# Designing an antibody against acetone carboxylase

The surface of acetone carboxylase covered by this binder combines a helix and strands rich in aromatic side chains with loops carrying several positive charges. The binder is an antibody Fv, made of a heavy and a light variable domain. All structures and outcomes here are computed predictions, and none has been measured experimentally.

Target, possibly one domain of the protein: MSDVDVCSAKGCSAPATRALLWNNPRLHTPERRKAWLACPDHQGSLGSFLGSRGFLKDDVEHESGADHTV

Starting binder: VH: QVQLVQSGAEVKKPGASVKVSCKASGYNFEDEYMNWVRQATGQGLEWMGWILPYIDDTGYAQKFQGRVTMTRNTSISTAYMELSSLRSEDTAVYYCARPIDYSRGYAFGYWGQGTTVTVSS VL: QSVLTQPPSVSAAPGQKVTISCSGSSSNIGSFYVSWYQQLPGTAPKLLIYDNNKRPSGIPDRFSGSKSGTSATLGITGLQTGDEADYYCGTNDSSSDDAFVFGGGTKLTVL

This is the structural model for those sequences.
Amino acid sequence: MSDVDVCSAKGCSAPATRALLWNNPRLHTPERRKAWLACPDHQGSLGSFLGSRGFLKDDVEHESGADHTV
Amino acid sequence: QVQLVQSGAEVKKPGASVKVSCKASGYNFEDEYMNWVRQATGQGLEWMGWILPYIDDTGYAQKFQGRVTMTRNTSISTAYMELSSLRSEDTAVYYCARPIDYSRGYAFGYWGQGTTVTVSS
Amino acid sequence: QSVLTQPPSVSAAPGQKVTISCSGSSSNIGSFYVSWYQQLPGTAPKLLIYDNNKRPSGIPDRFSGSKSGTSATLGITGLQTGDEADYYCGTNDSSSDDAFVFGGGTKLTVL
């Protein structure tokens, strides 16, 4: 079966090519990284959701199976 | 005005499951975490977990891992909490709660009216 | 048992002042903002204090919060019989990924 990691956006099944690394400073230590996966079509919207809240820390290339979390 | 309206009381037998709903209004449902908190009679508040409706992301208290599932239907602005393998100790009032806003973490400014779940043997 | 310790009960006369403590650790109160909740008999909890010491709209200034080190304190002055309720502190805990924890609760009796 395919091991393609899919975009985290609601209802999206496109392959993810980016990982949006984030934390909530009110909930997490500064070193903590959670990841949302994004296809090209949803990189902007997912990034804006996190960025407008001050949660976005990095946006990096994603290859299937990579674990970006800390 | 933000309102959280929960489903009605439930009576269940041990081993069954219960699914409580929380219908939200007065804000963009996808933008804010929805949390679930329970309280057994005469006992304290117990946080169960959260869901972010925007992407169906969840986090559960360790005590409930494997028994709780939090979901949502964004088209009707409704969050759900399902608890399986019920025991008498799960008899409680179940609340949905939302932070005052995302930047305040877990400062729960909005609460549903509560749903009583009774698990009788 | 909660990792946040509150006294089980406190009491004071109308018009007096009371404080309610909440003791935790560096992984919770020492690292994160504390909130306080009032629960009147038979009702849902109500947010009294957020961000350690801030009041939401509609909460009178006789309710106050503070935090020092790994402890937080709720202060209530000018006690009224309507303040008779259960009071909970809460915060998250970095040792339990994304988790929130309430204190065990304090029953305030106004005598």

Binder residues carry the prefix H: (heavy) or L: (light), and target residues have none. Numbering runs sequentially along each chain, not by an antibody scheme.

Initially, H:L52, H:Y54 and H:I55 cover the hydrophobic patch formed by W36, L46 and F49. The light chain and the heavy chain's third binding loop surround R26, L27 and H28. Each variant is compared with the reference, the best design so far, beginning with the starting binder.

## 1. What happens with L to F at position H:52 and Y to W at position H:102?

Predicted binding is about the same, so the reference stays. H:F52 lies against W36 and F49, as leucine does. Where H:Y102 rests on R53, tryptophan also reaches W22, F49 and F55 and makes a backbone hydrogen bond with N24. The wider coverage brings no evident net benefit.

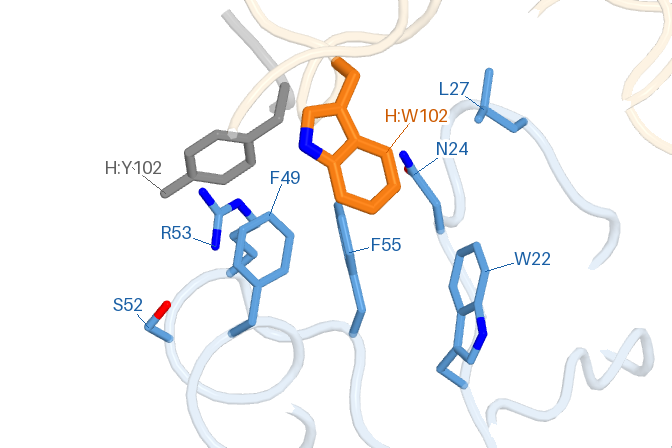
Y to W at position H:102 near W22, F49, R53 and F55, with the old side chain gray, the new one orange and target residues blue. Here and below, any dashes link polar atoms that lie close in one sampled model; the discussion ignores those that don't recur across predictions.

## 2. What follows from I to V at position H:55 and S to D at position L:96?

Predicted affinity increases, and this variant becomes the reference. Valine keeps isoleucine's contacts with S8 and W36, while neither residue at L:96 touches the target consistently. Elsewhere, H:Y33 gains a hydrogen bond to N24 and contacts with L27 and F55, and L:D98 loses its bonds to H28 and K34. The smaller valine may fit better, or the added negative charge may suit this basic surface.

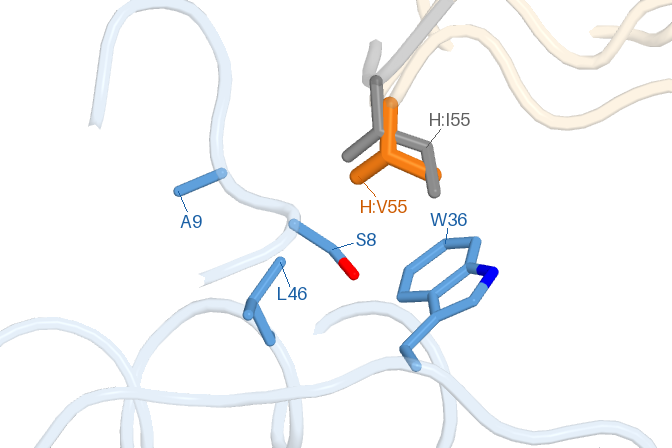
I to V at position H:55, beside S8, A9, W36 and L46.

## 3. How do D to W at position H:31 and V to Q at position H:55 fare?

Predicted binding is much weaker, and neither is kept. H:W31 trades a salt bridge with R53 for packing against F49 and R53. H:Q55 keeps W36 but exchanges S8 for L46, and H:E30 loses its salt bridge with K10. Placing a polar amide against hydrophobic residues may be costly, though the bulky tryptophan could also contribute.

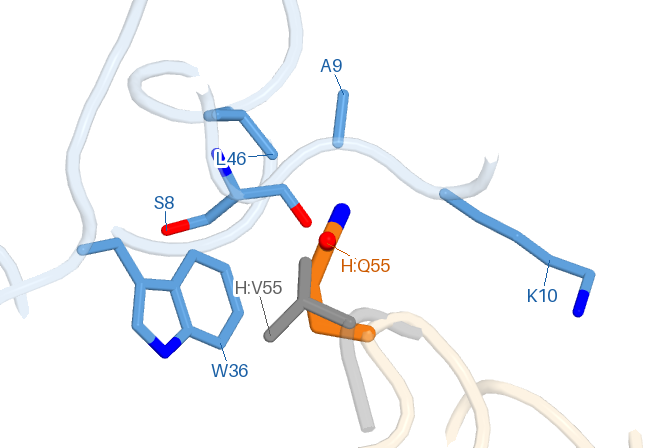
V to Q at position H:55, with S8, K10, W36 and L46.

## 4. What about Y to F at position H:102 and N to M at position L:92?

Predicted affinity hardly moves, and the reference stands. In the reference, H:Y102 contacts R53 and F55 and has a backbone hydrogen bond with N24; phenylalanine loses that bond and adds F49. Methionine replaces asparagine's hydrogen bonds to the backbone of R26 and L27 with nonpolar contact on L27. H:Y33 disengages, but new hydrogen bonds from H:Y54 and H:D56 may compensate.

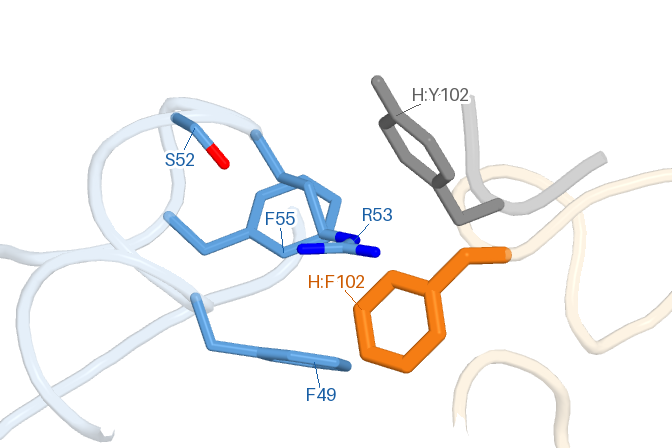
Y to F at position H:102, near F49, S52, R53 and F55.

## 5. What comes of G to S at position H:105 and Y to W at position H:106?

Predicted binding is essentially unchanged, so neither carries forward. Glycine grazes R26 and L27, and serine only brushes R26. H:W106 sits against L27 as tyrosine does, suggesting that either ring can cover this leucine. L:D98 regains its bonds to H28 and K34, while H:Y33 and H:W50 lose packing.

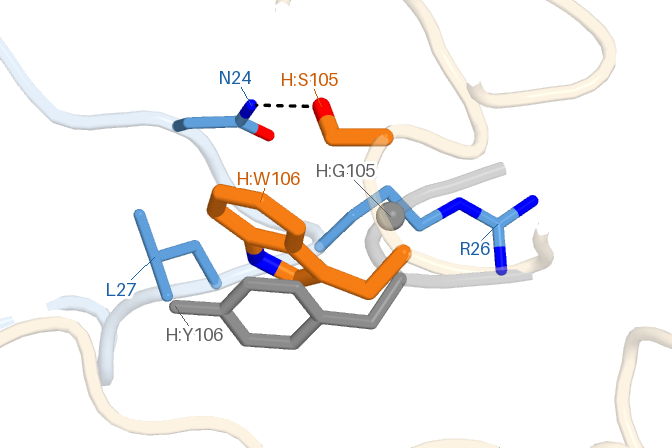
Y to W at position H:106 and G to S at position H:105, beside N24, R26 and L27.

## 6. What do R to W at position H:104 and G to L at position H:105 do?

They leave predicted affinity about level, and the reference remains. Tryptophan packs against R26, removing a close approach between two positive charges, while leucine only skims N24 and L27. Any relief from repulsion may be offset by H:Y33 losing its contacts with N24, L27 and F55.

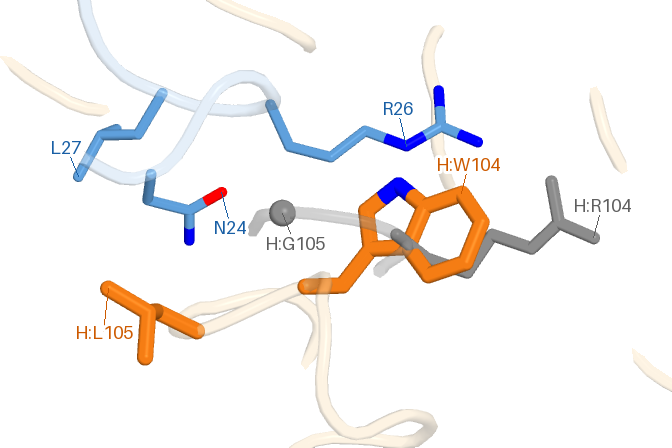
R to W at position H:104 and G to L at position H:105, near N24, R26 and L27.

## 7. What is the effect of Y to E at position H:54 and D to F at position H:57?

Predicted affinity falls sharply, and both are dropped. In the reference, H:Y54 covers W36, L46 and F49, and H:D57 hydrogen-bonds to W36. The variant cannot be placed reliably on the target, so its contacts are unknown. A charged glutamate is plausibly a poor replacement for a ring on this hydrophobic patch.

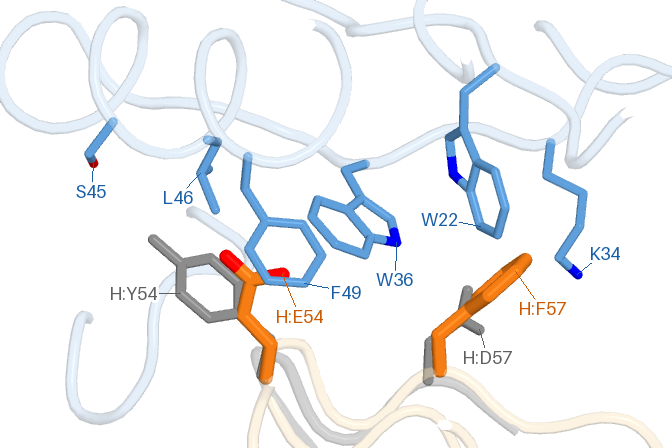
Y to E at position H:54 and D to F at position H:57, overlaid on the reference pose near W36, L46 and F49.

## 8. What happens with D to Y at position H:57 and R to K at position H:104?

Predicted binding stays much the same, as does the choice of reference. Tyrosine gives up the hydrogen bond to W36 and leans on W22 and K34, so that bond appears replaceable. Lysine keeps arginine's positive charge but makes only glancing contact with R26.

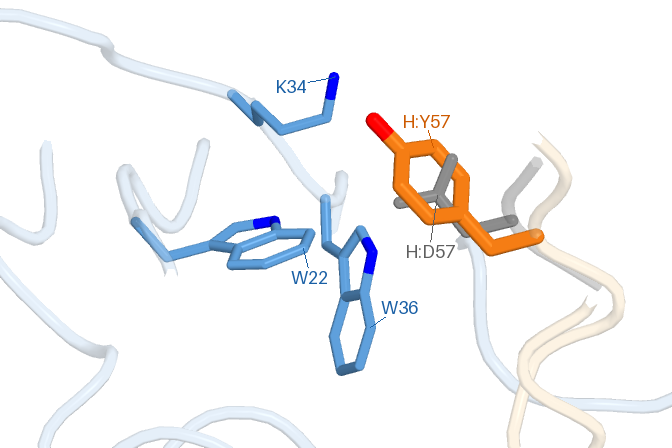
D to Y at position H:57, with W22, K34 and W36.

## 9. How do D to Y at position H:31 and Y to W at position H:106 fare?

The pair is predicted to stabilize the complex, giving a new reference. H:Y31 exchanges the R53 salt bridge for contact with F49, and H:W106 stays on L27. L:D97 and L:D98 gain salt bridges with K34, while H:Y33 disengages. Since variant 5 includes H:W106 without benefit, aromatic packing on F49 is a plausible explanation, though neither substitution is tested alone.

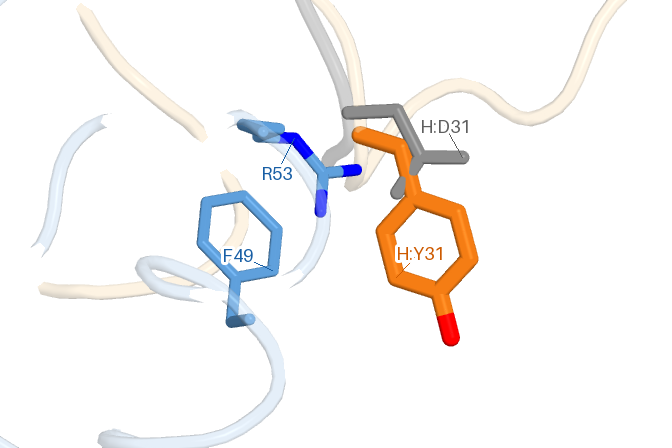
D to Y at position H:31, beside F49 and R53.

## 10. What follows from Y to W at position H:54 and D to R at position L:98?

Predicted affinity decreases greatly, and the reference holds. H:W54 keeps F49 but leaves W36, touching S45, L46 and the backbone of K10 instead. L:R98 loses aspartate's contacts with L27 and H28 and its salt bridge with K34. The larger ring may fit poorly, and arginine may be repelled by the nearby positive charges.

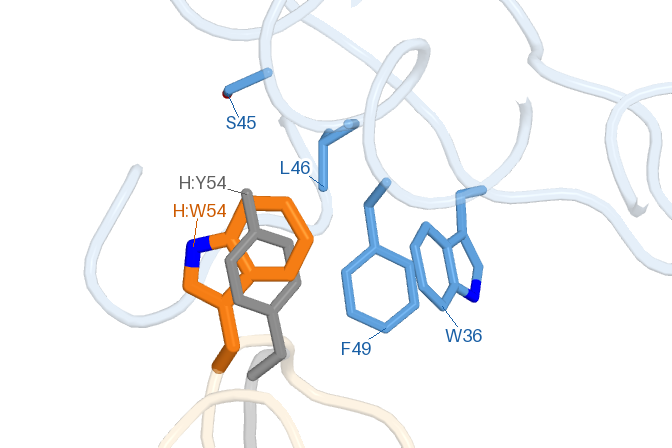
Y to W at position H:54, among W36, S45, L46 and F49.

## 11. What about E to S at position H:30 and Y to D at position H:54?

Predicted binding is far weaker, so neither is retained. No dependable binding arrangement emerges. The substitutions remove both the charge that pairs with K10 and the ring covering W36 and F49. As in variant 7, an acid probably suits that aromatic surface badly, but the lost salt bridge may matter too.

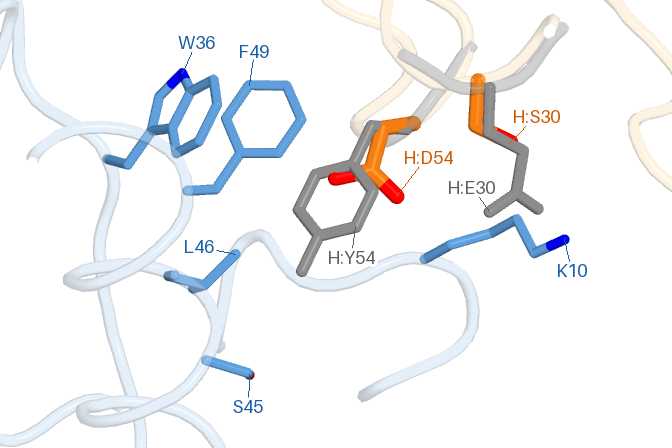
Y to D at position H:54 and E to S at position H:30, overlaid on the reference pose near K10, W36 and F49.

## 12. What comes of V to A at position H:55 and R to E at position H:104?

Predicted affinity falls, and the variant is set aside. Alanine still touches W36, though it offers less nonpolar surface. Glutamate removes the like-charge pairing with R26 but forms no salt bridge in its place. H:Y102 also loses R53 and F55, and L:Y33 loses R26, which may account for the decline.

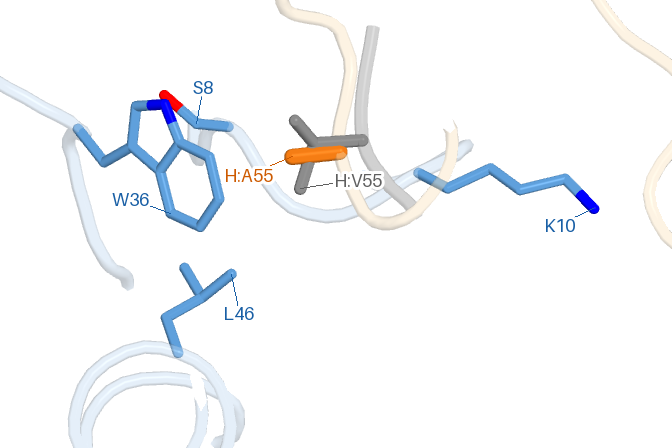
V to A at position H:55, near S8, K10, W36 and L46.

## 13. What do Y to L at position H:54 and D to F at position H:57 do?

They are predicted to destabilize the complex severely and are discarded. The ring on W36 and F49 and the acid bonded to W36 are both removed, and the new placement is too uncertain to interpret. Hydrophobicity alone may be insufficient at H:54, although H:F57, shared with variant 7, could also be responsible.

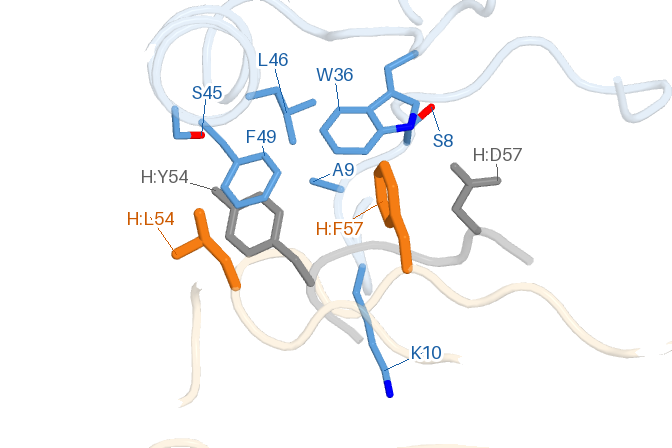
Y to L at position H:54 and D to F at position H:57, with W36, L46 and F49.

## 14. What is the effect of V to L at position H:55 and G to E at position H:105?

Predicted binding becomes much weaker, leaving the reference in place. There, valine contacts W36 and glycine lightly touches R26 and L27; the variant has no trustworthy pose for comparison. Leucine's different branching may fit poorly beside W36, or glutamate may be hard to accommodate near L27.

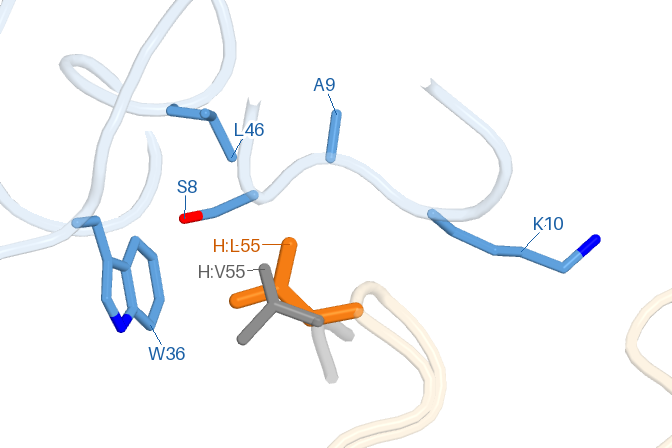
V to L at position H:55, beside S8, K10, W36 and L46.

## 15. What happens with G to Q at position H:105 and D to I at position L:51?

Predicted affinity falls steeply, and neither is adopted. The variant's contacts cannot be assigned with confidence, but isoleucine cannot reproduce the salt bridge from L:D51 to R26. Leaving that arginine without its partner is a plausible cost. A long polar glutamine replacing the glycine beside R26 and L27 may add to it.

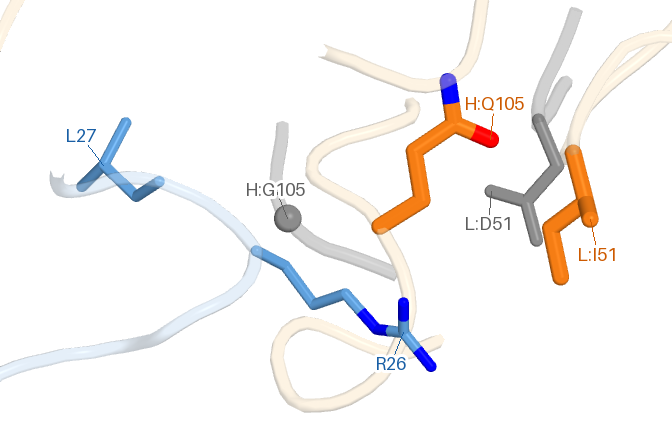
G to Q at position H:105 and D to I at position L:51, near R26 and L27.

## 16. How do V to N at position H:55 and Y to L at position L:33 fare?

Predicted binding is weaker, so the reference is unchanged. Asparagine keeps the W36 contact and adds a hydrogen bond to the backbone of S8, while leucine, like tyrosine, rests on R26. H:E30 loses its salt bridge with K10, and L:D98 switches from K34 to R32. The new hydrogen bond may not repay the cost of taking an amide out of water.

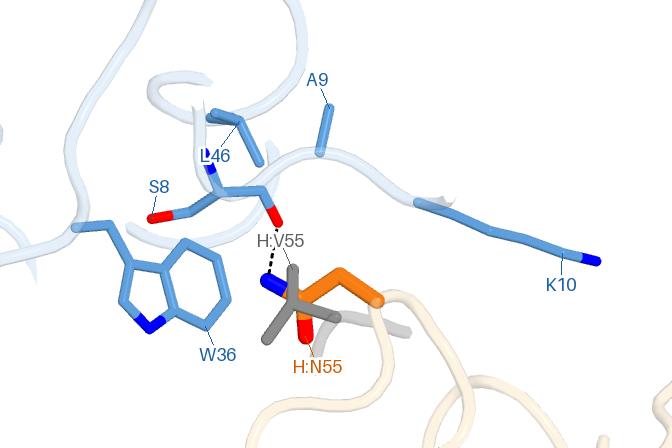
V to N at position H:55, with S8, K10, W36 and L46.

## 17. What follows from R to V at position H:104 and S to V at position L:31?

Predicted affinity rises, and both are kept. H:V104 scarcely reaches R26 and removes the positive charge beside it. Position L:31 has no consistent target contact before or after. H:D56 gains a backbone hydrogen bond with S8, and H:T74 packs against K10. Reduced repulsion may help, but charge is unlikely to be the whole explanation, since variants 6 and 12 also remove it without a gain.

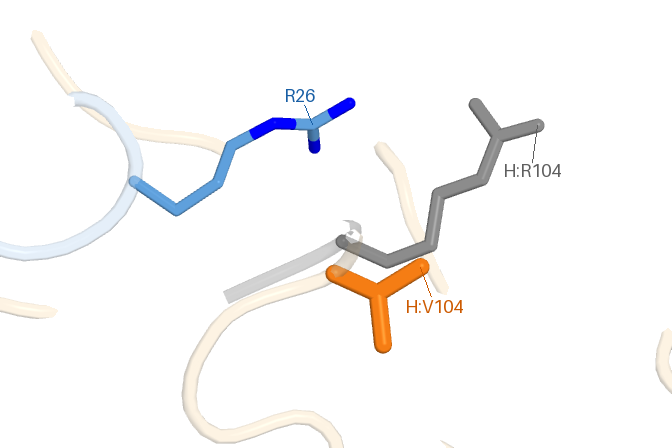
R to V at position H:104, beside R26.

## The resulting design and the target's preferences

Variant 17 is the best design overall, with much stronger predicted binding than the start and a confidently modelled interface. It carries H:Y31, H:V55, H:V104, H:W106, L:V31 and L:D96.

Final binder: VH: QVQLVQSGAEVKKPGASVKVSCKASGYNFEYEYMNWVRQATGQGLEWMGWILPYVDDTGYAQKFQGRVTMTRNTSISTAYMELSSLRSEDTAVYYCARPIDYSVGWAFGYWGQGTTVTVSS VL: QSVLTQPPSVSAAPGQKVTISCSGSSSNIGVFYVSWYQQLPGTAPKLLIYDNNKRPSGIPDRFSGSKSGTSATLGITGLQTGDEADYYCGTNDSSDDDAFVFGGGTKLTVL

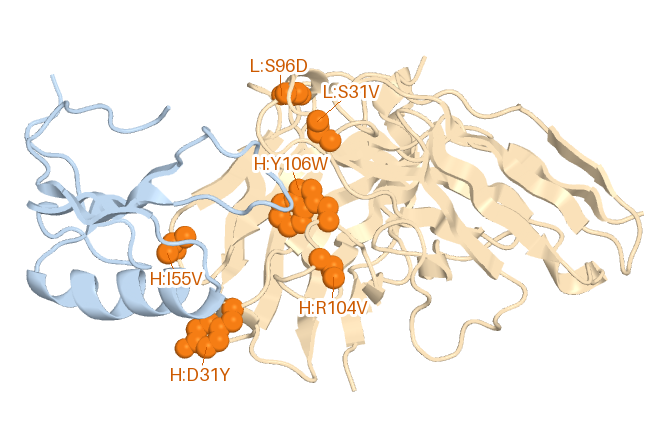
The whole final complex, with the target pale blue, the binder pale orange and side chains that differ from the start as orange spheres.

Because the substitutions come in pairs, preferences at single positions remain inferences. Over W36 and F49, the predictions favor aromatic and compact nonpolar side chains: tyrosine at H:54 and H:31, valine at H:55, and leucine or phenylalanine at H:52. They also favor rings at H:102, against R53 and F55, and at H:106, against L27.

Around these contacts, the favored design pairs acids with the target's positive charges: H:E30 with K10, L:D51 with R26 and L:D97 with R32. It keeps L:D98 against H28 and places a small, neutral valine at H:104.

The predictions disfavor variants that replace H:Y54, put alanine, leucine or an amide at H:55, place glutamate or glutamine at H:105, or remove the acids at H:30, L:51 or L:98.